Q: How does a nanobody grip a site where positively charged side chains sit among hydrophobic ones and exposed backbone? The target is the probable endolytic peptidoglycan transglycosylase RlpA from Bacteroidota.

Target: MKKWLPILICSVLAFIGSLAQSQKNGGGKKEVIYKKEGIASYYGGKFNGRVMANGQKFDEKKLTAAHNSLSLGTWVRVSNLRNKKSVIVQITDRMHHKNKRLIDVSKEAARKLGFLKKGVTKVRVEVVENP

Starting nanobody: QVQLQESGGGLVQAGGSLRLSCAASGSISSNTYMGWYRQAPGKEREFVAGIDGNGNTDYADSVKGRFTISRDNDTVYLQMNSLKPEDTAVYYCAALVWRSDWSPDRDIYWGQGTQVTVSS

Modelled complex:
Amino acid sequence: MKKWLPILICSVLAFIGSLAQSQKNGGGKKEVIYKKEGIASYYGGKFNGRVMANGQKFDEKKLTAAHNSLSLGTWVRVSNLRNKKSVIVQITDRMHHKNKRLIDVSKEAARKLGFLKKGVTKVRVEVVENP
Amino acid sequence: QVQLQESGGGLVQAGGSLRLSCAASGSISSNTYMGWYRQAPGKEREFVAGIDGNGNTDYADSVKGRFTISRDNDTVYLQMNSLKPEDTAVYYCAALVWRSDWSPDRDIYWGQGTQVTVSS
């Protein structure tokens, strides 16, 4: 809803464009402090039932992901930068530490993000509160 | 293929400390993620702490600030300070071993477990 911004073309040079520094410091209530972009892929169904780094069994129908720096249990919004779809998943697993992808999501998450056919996509990952 | 053996469990009073060790037999490369997990009677196994091949650590919220995981080659340690009765559980070491650095394909190996009992 916020792509509509005021316009501002002043004849004087003063323009604005002031960009909105959204200076809103709400006191740490829902501040987003992690935001990265990178490549996502997804787990295949052959990994169902395998134990994840959080000690639980992988289920491709649940909204989960592997990520190497965020703590296990962290909730993130994953946004597919090619089609603008997004989904909230929990970080439950790790990838190999040399893996260059940002995140590997479950098959259900990839379905909701609309990239099952392509297998990979560019995403943004942002920490959110526990839903 | 990989065998893990935990040690260091026991009975301790609340507020005390224990140090768990997990020794691996067989080759464990720097590609391995090692973790400690625990299971109390009637509960599901839960993550406690983990350490990756680069030395990055992670902790469950319930143990942050009290427990420290560390790694020396093929041995992983869990220093447990300020122990509470709710830390009572069987503690398991596990290793996640990837087949390559680009694939999610991997195996997980578990130790037999070591009992930690914290009395009040």
């Amino acid at each position: 809803m916020k792509k509509w911004l005021p316009i501002l073309i002043c004849s004087v040079l003063a323009f604005i464009g002031s960009l909105a520094q959204s200076q809103k410091n709400g006191g740490g209530k829902k501040e987003v402090i992690y935001k990265k972009e990178g490549i996502a892929s997804y787990y295949g169904g052959k990994f169902n039932g395998r134990v994840m780094a959080n000690g639980q069994k992988f289920d491709e129908k649940k909204l989960t992901a592997a990520h190497n720096s965020l703590s296990l249990g962290t909730w993130v919004r994953v946004s597919n930068l090619r089609n603008k779809k997004s989904v909230i998943v929990q970080i439950t697993d790790r990838m190999h530490h040399k893996n260059k992808r940002l995140i590997d999501v479950s098959k259900e998450a990839a379905r909701k993000l609309g990239f099952l056919k392509k297998g990979v996509t560019k995403v943004r990952v942002e920490v959110v509160e526990n839903p | 293929q990989v065998q893990l053996q935990e040690s260091g469990g026991g009975l301790v009073q609340a507020g005390g400390s224990l140090r768990l060790s997990c020794a691996a037999s067989g080759s464990i490369s720097s590609n391995t993620y090692m973790g400690w997990y625990r299971q109390a009677p009637g509960k599901e196994r839960e993550f406690v702490a983990g350490i990756d091949g680069n030395g990055n650590t992670d902790y469950a919220d319930s143990v942050k600030g009290r427990f420290t995981i560390s790694r020396d080659n093929d041995t992983v340690y869990l220093q447990m300070n300020s122990l509470k009765p709710e830390d009572t559980a069987v503690y398991y070491c596990a290793a996640l071993v990837w087949r390559s650095d680009w694939s999610p394909d991997r195996d997980i190996y578990w130790g037999q477990g070591t009992q930690v009992t914290v009395s009040s």

A: It has to cover nonpolar surface while finding partners for the polar groups it buries. All structures and binding outcomes here are computed predictions, not measurements. Numbering is sequential along each chain.

Q: What does phenylalanine in place of Leu96 do in the binder's CDR3?

A: Leu96 rests against target Ala53. Predicted affinity rises, and this variant becomes the template for further substitutions. The ring also reaches target Val51 and Met52, probably covering that hydrophobic patch more fully.

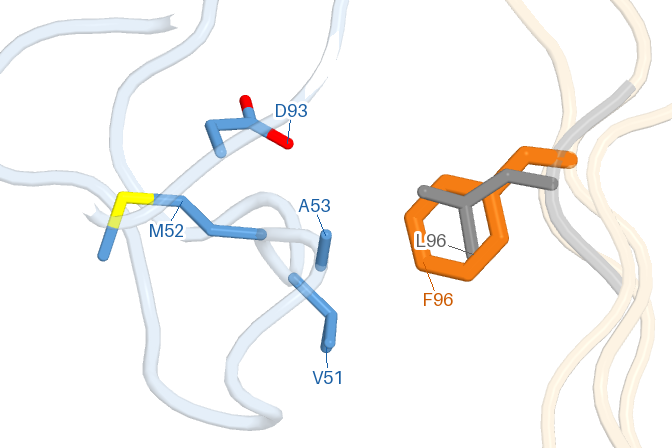
Phenylalanine in place of Leu96 near target Val51, Met52 and Ala53, with the old side chain gray, the new one orange and target residues blue. Here and below, any dashes link polar atoms that lie close in one sampled model; only those that persist from model to model count as bonds in the text.

Q: And asparagine in place of Trp102, in CDR3?

A: Trp102 touches target Lys100, and its backbone hydrogen-bonds to target Arg101. The variant ranks about the same, so the template stays. The backbone bond survives, suggesting the ring adds little.

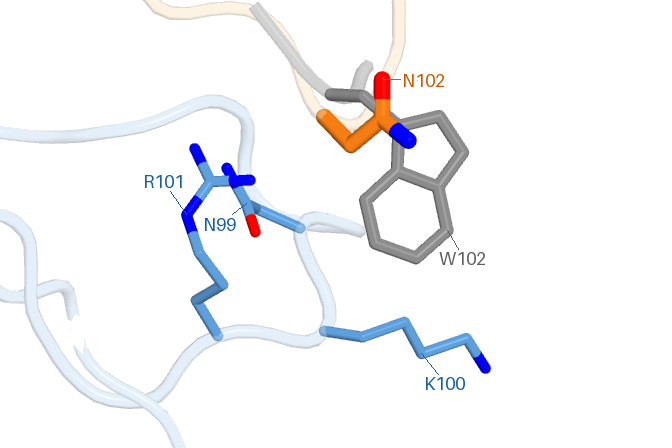
Asparagine in place of Trp102, with target Asn99, Lys100 and Arg101.

Q: Arginine in place of Gly53, in CDR2?

A: Gly53 grazes target His97. Predicted affinity holds steady, and glycine stays. Arginine packs against His97, but the pose shifts and binder Asn54 loses that contact, perhaps an even trade.

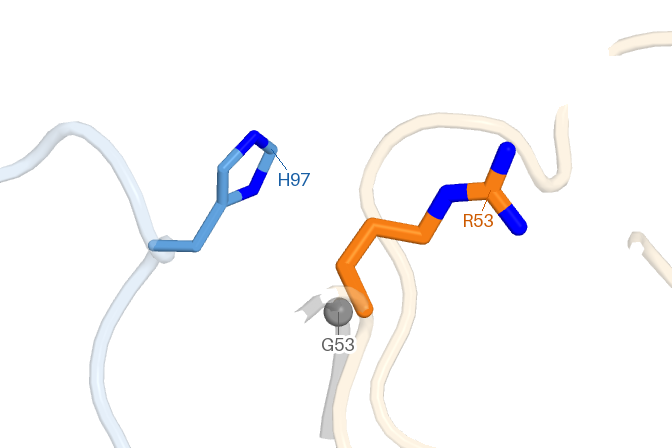
Arginine in place of Gly53 near target His97, with the old binder laid onto the new pose.

Q: What about asparagine in place of Gly53, glutamate in place of Asp58 and arginine in place of Ser100 together?

A: In CDR2, Gly53 skims target His97 and Asp58 forms a salt bridge with target Arg94; CDR3's Ser100 brushes target His96. The ranking is similar, so none is kept. Asn53 meets His97, Glu58 keeps the bridge and adds target Leu72, and Arg100 remains peripheral. Binder Asp105 loses contact with target Phe47, possibly offsetting the gains.

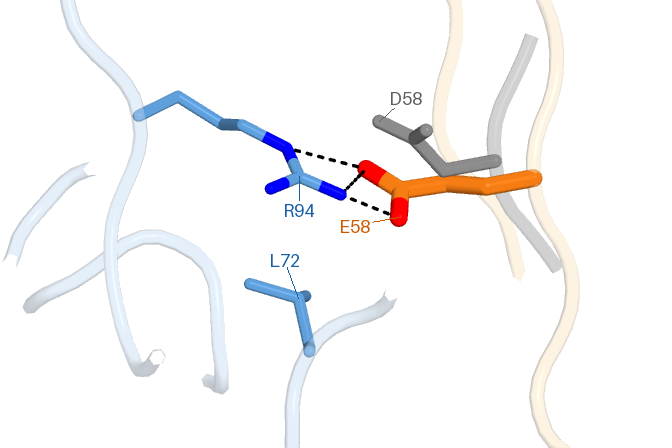
Glutamate in place of Asp58, with target Leu72 and Arg94.

Q: Threonine in place of the binder's Asn54?

A: This CDR2 residue lies against target His97. Predicted affinity is essentially unchanged, and the template stands. Threonine makes the same contact, which apparently needs no amide.

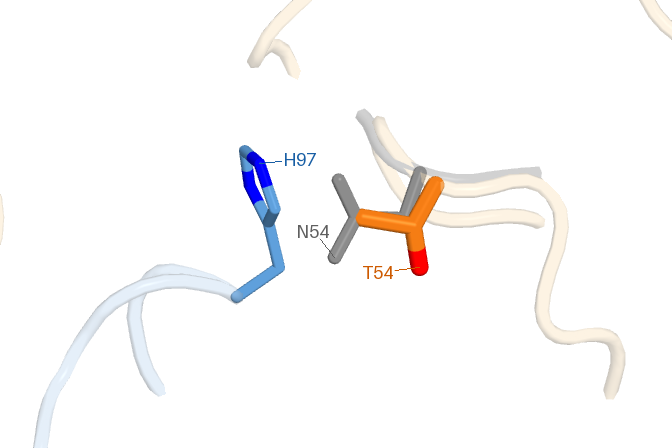
Threonine in place of Asn54, beside target His97.

Q: How about isoleucine in place of Tyr33, leucine in place of Asn54 and serine in place of Asp105?

A: CDR1's Tyr33 touches target Ala53 and Arg94, and Asn54 touches target His97. CDR3's Asp105 meets target Phe47 and pairs with target Arg50. Predicted affinity falls, and the set is dropped. Ile33 keeps only Arg94, Leu54 has no stable partner, and Ser105 loses the salt bridge and only grazes Phe47. The pose shifts, bringing binder Asp58 to target Ser71 and Leu72. The losses probably outweigh that gain, though no single substitution can be blamed.

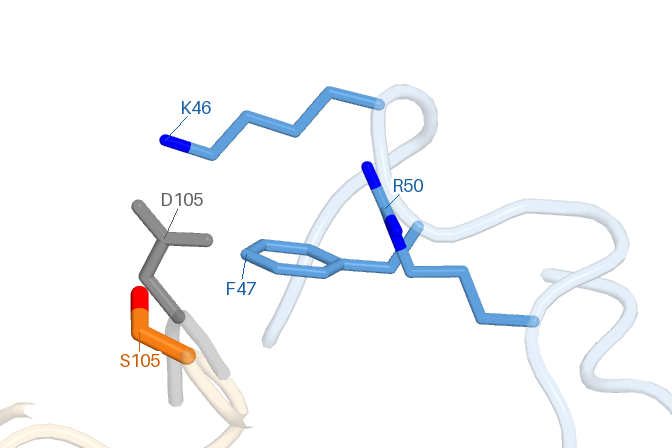
Serine in place of Asp105, with target Lys46, Phe47 and Arg50.

Q: And arginine in place of Ser100 alone?

A: Ser100 hardly reaches target His96. This variant ranks better and becomes the template. Arginine's contact is just as marginal, so the contacts don't explain the gain, which the earlier combination does not show.

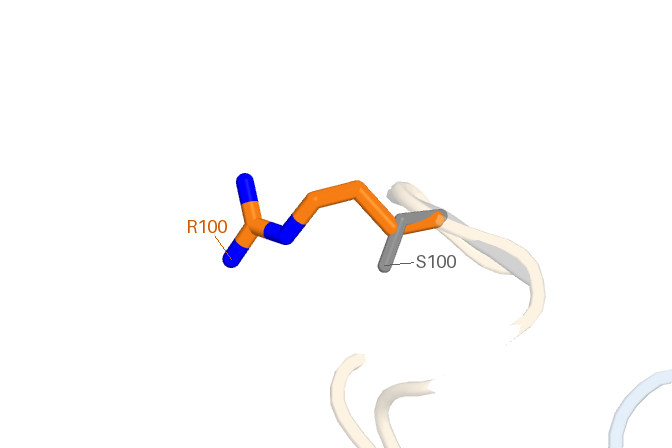
Arginine in place of Ser100, with no target residue close enough to draw.

Q: Tryptophan in place of Ile108, in CDR3?

A: Ile108 sits against target Val51. Predicted affinity is lower, so isoleucine stays. Tryptophan keeps the contact and even hydrogen-bonds to Val51's backbone; its bulk may carry a cost that the contacts don't reveal.

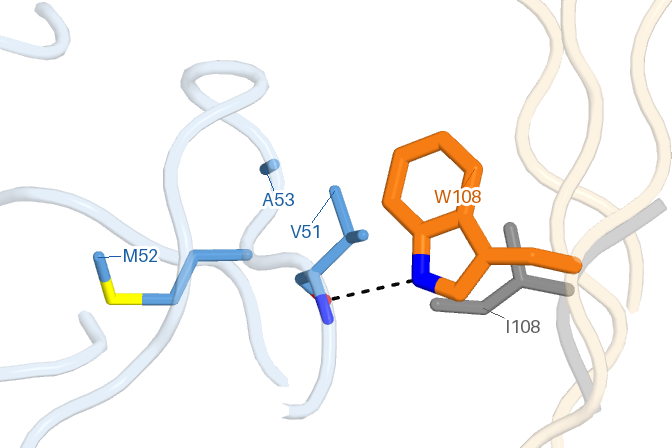
Tryptophan in place of Ile108, with target Val51, Met52 and Ala53.

Q: Tryptophan in place of Phe96?

A: In this template, Phe96 covers target Met52 and Ala53. Predicted affinity decreases, and phenylalanine is retained. Tryptophan touches both plus Val51, but binder Arg106 loses its hydrogen bond to the backbone of target Arg94. Perhaps phenylalanine fills the space better than leucine, while tryptophan disturbs its neighbours.

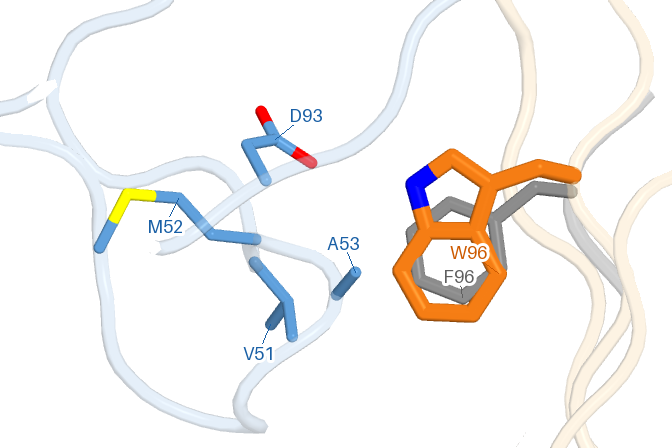
Tryptophan in place of Phe96, with target Val51, Met52, Ala53 and Asp93.

Q: What of isoleucine in place of Asn31, valine in place of Tyr33 and tryptophan in place of Pro104?

A: In CDR1, Asn31 contacts target His96 and His97, and Tyr33 contacts target Arg94. CDR3's Pro104 lies against target Tyr43 and Phe47. The variant ranks far worse and is discarded. Ile31 has no lasting contact, Val33 keeps Arg94, and Trp104 adds target Gly44. Binder Thr32 takes over the histidines and binder Asp101 bonds to target Asn99, but binder Arg45 and Arg106 lose hydrogen bonds to target Gln56 and Arg94, respectively. That rearrangement may be the cost, though the substitutions' effects cannot be separated.

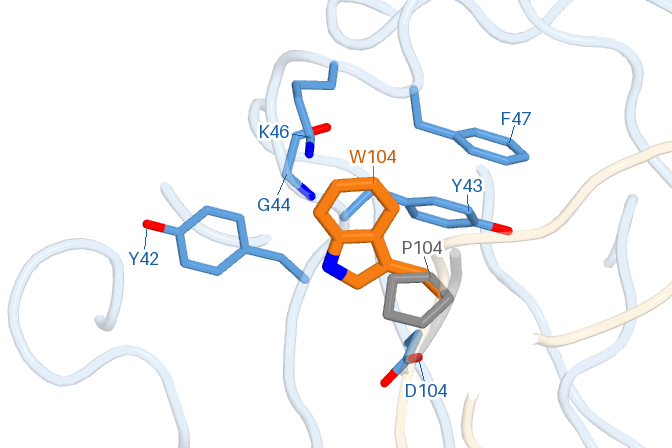
Tryptophan in place of Pro104, with target residues including Tyr43, Gly44 and Phe47.

Q: Glutamine in place of Ser30, in CDR1?

A: Ser30 just brushes target His97. Predicted affinity stays level, and serine remains. Glutamine seems equally peripheral, and binder Arg45 loses its bond to target Gln56 without evident penalty.

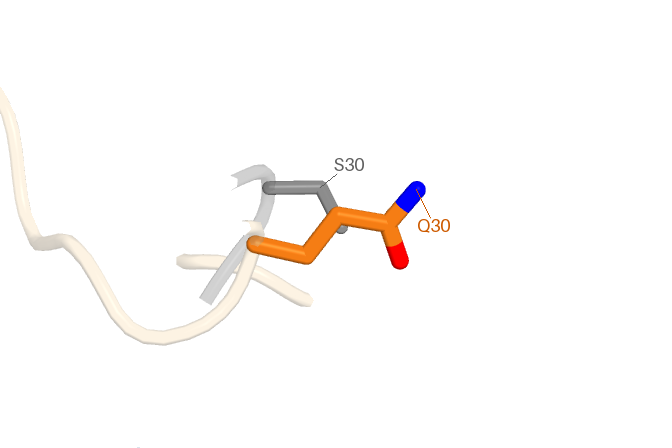
Glutamine in place of Ser30, with no target residue near enough to show.

Q: Glutamate in place of Asn31, alanine in place of Gly53 and tyrosine in place of Trp98?

A: Asn31 touches target His96 and His97, Gly53 grazes the latter, and CDR3's Trp98 spans target Arg94, Met95 and His96. The ranking hardly moves, so the template holds. Glu31 hydrogen-bonds to His96 and forms a salt bridge with target Lys98, Ala53 meets His97, and Tyr98 bonds to Arg94's backbone while covering Met95 and His96. Binder Asp52 and Asn54 lose His97, possibly cancelling the gains.

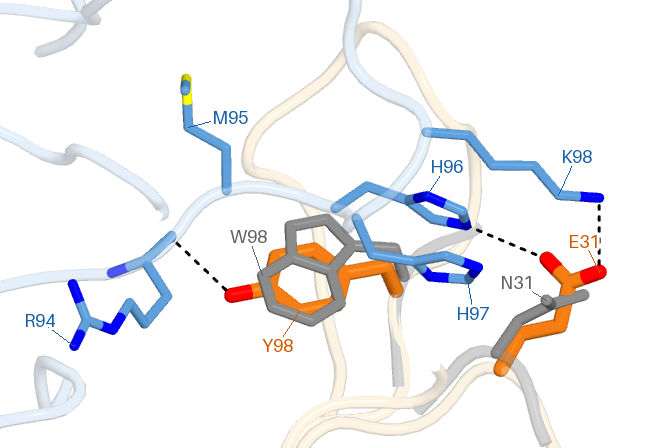
Tyrosine in place of Trp98 and glutamate in place of Asn31, with target Arg94 through Lys98.

Q: Arginine in place of Tyr33, proline in place of Asp101 and leucine in place of Ile108?

A: The old residues touch target Arg94, His96 and Val51, respectively. Predicted affinity increases, and all three substitutions enter the template. Those contacts persist, although Arg33 puts like charges together. Pro101 adds target Lys98 and a backbone hydrogen bond to target Asn99. Target Arg50 trades its salt bridge with binder Asp105 for a bond to binder Pro104's backbone and contact with the similarly charged binder Arg106. Proline may stiffen CDR3 helpfully, but no variant isolates it.

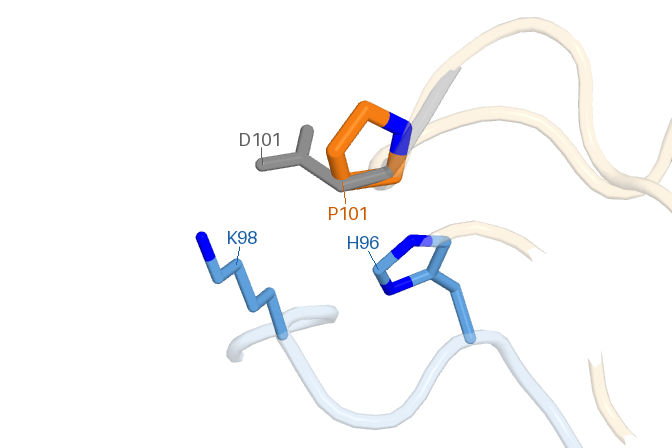
Proline in place of Asp101, with target His96 and Lys98.

Q: Serine in place of the binder's Asn54?

A: Asn54 leans on target His97. Predicted affinity is comparable, so asparagine stays. Serine adds a hydrogen bond to His97, which may merely replace one to water.

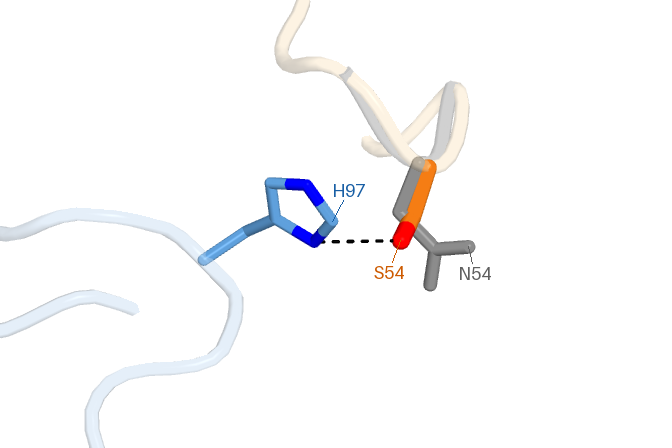
Serine in place of Asn54, beside target His97.

Q: Glutamate in place of Asp105?

A: Asp105 now touches only target Phe47. The variant ranks alongside the template and is not adopted. Glutamate keeps that contact and pairs with target Lys46, but fixing a longer side chain in position may cancel the benefit.

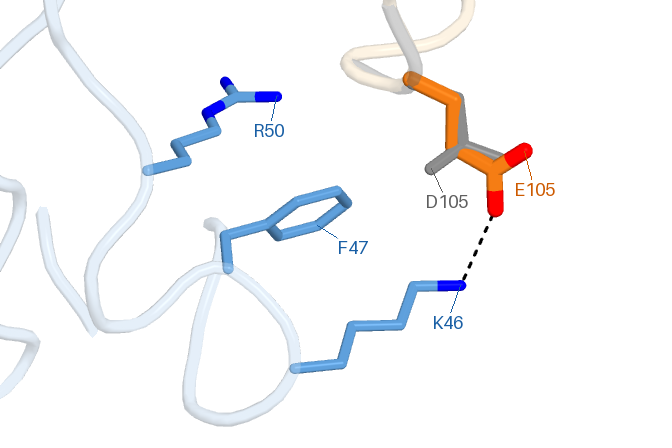
Glutamate in place of Asp105, with target Lys46, Phe47 and Arg50.

Q: Which design is best overall?

A: The template carrying Arg33, Phe96, Arg100, Pro101 and Leu108 ranks far better than the start, with a confidently predicted interface.

Its sequence: QVQLQESGGGLVQAGGSLRLSCAASGSISSNTRMGWYRQAPGKEREFVAGIDGNGNTDYADSVKGRFTISRDNDTVYLQMNSLKPEDTAVYYCAAFVWRRPWSPDRDLYWGQGTQVTVSS

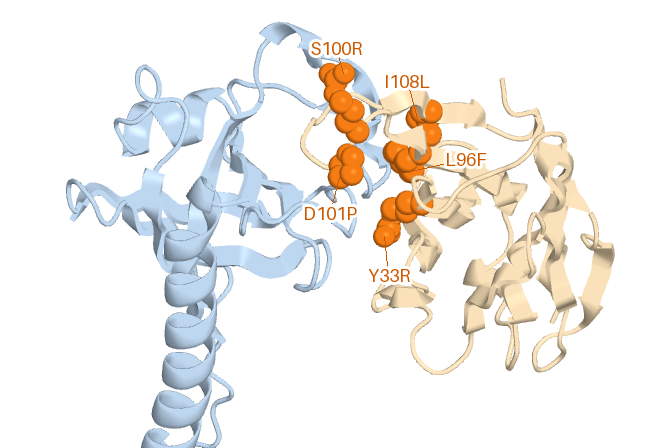
The final complex, with the target pale blue, the binder pale orange and substituted side chains as orange spheres.

Q: What does this target want from a binder?

A: The predictions favor an interface led by CDR3: phenylalanine at 96 on target Met52, an aromatic at 98 on target Met95 and His96, proline at 104 on target Tyr43 and Phe47, and a branched aliphatic at 108 on target Val51. Binder Arg106 bonds to target backbone and Asp93, binder Asp58 pairs with target Arg94, and framework Tyr37 and Phe47 add packing. Arginine at 100 is favored, as are Arg33, Pro101 and Leu108 as a set.

The predictions disfavor tryptophan at 96 or 108, and the combinations that put aliphatic residues in CDR1 while replacing Pro104 or Asp105. Extra contacts with target His97 and added salt bridges bring no clear predicted gain.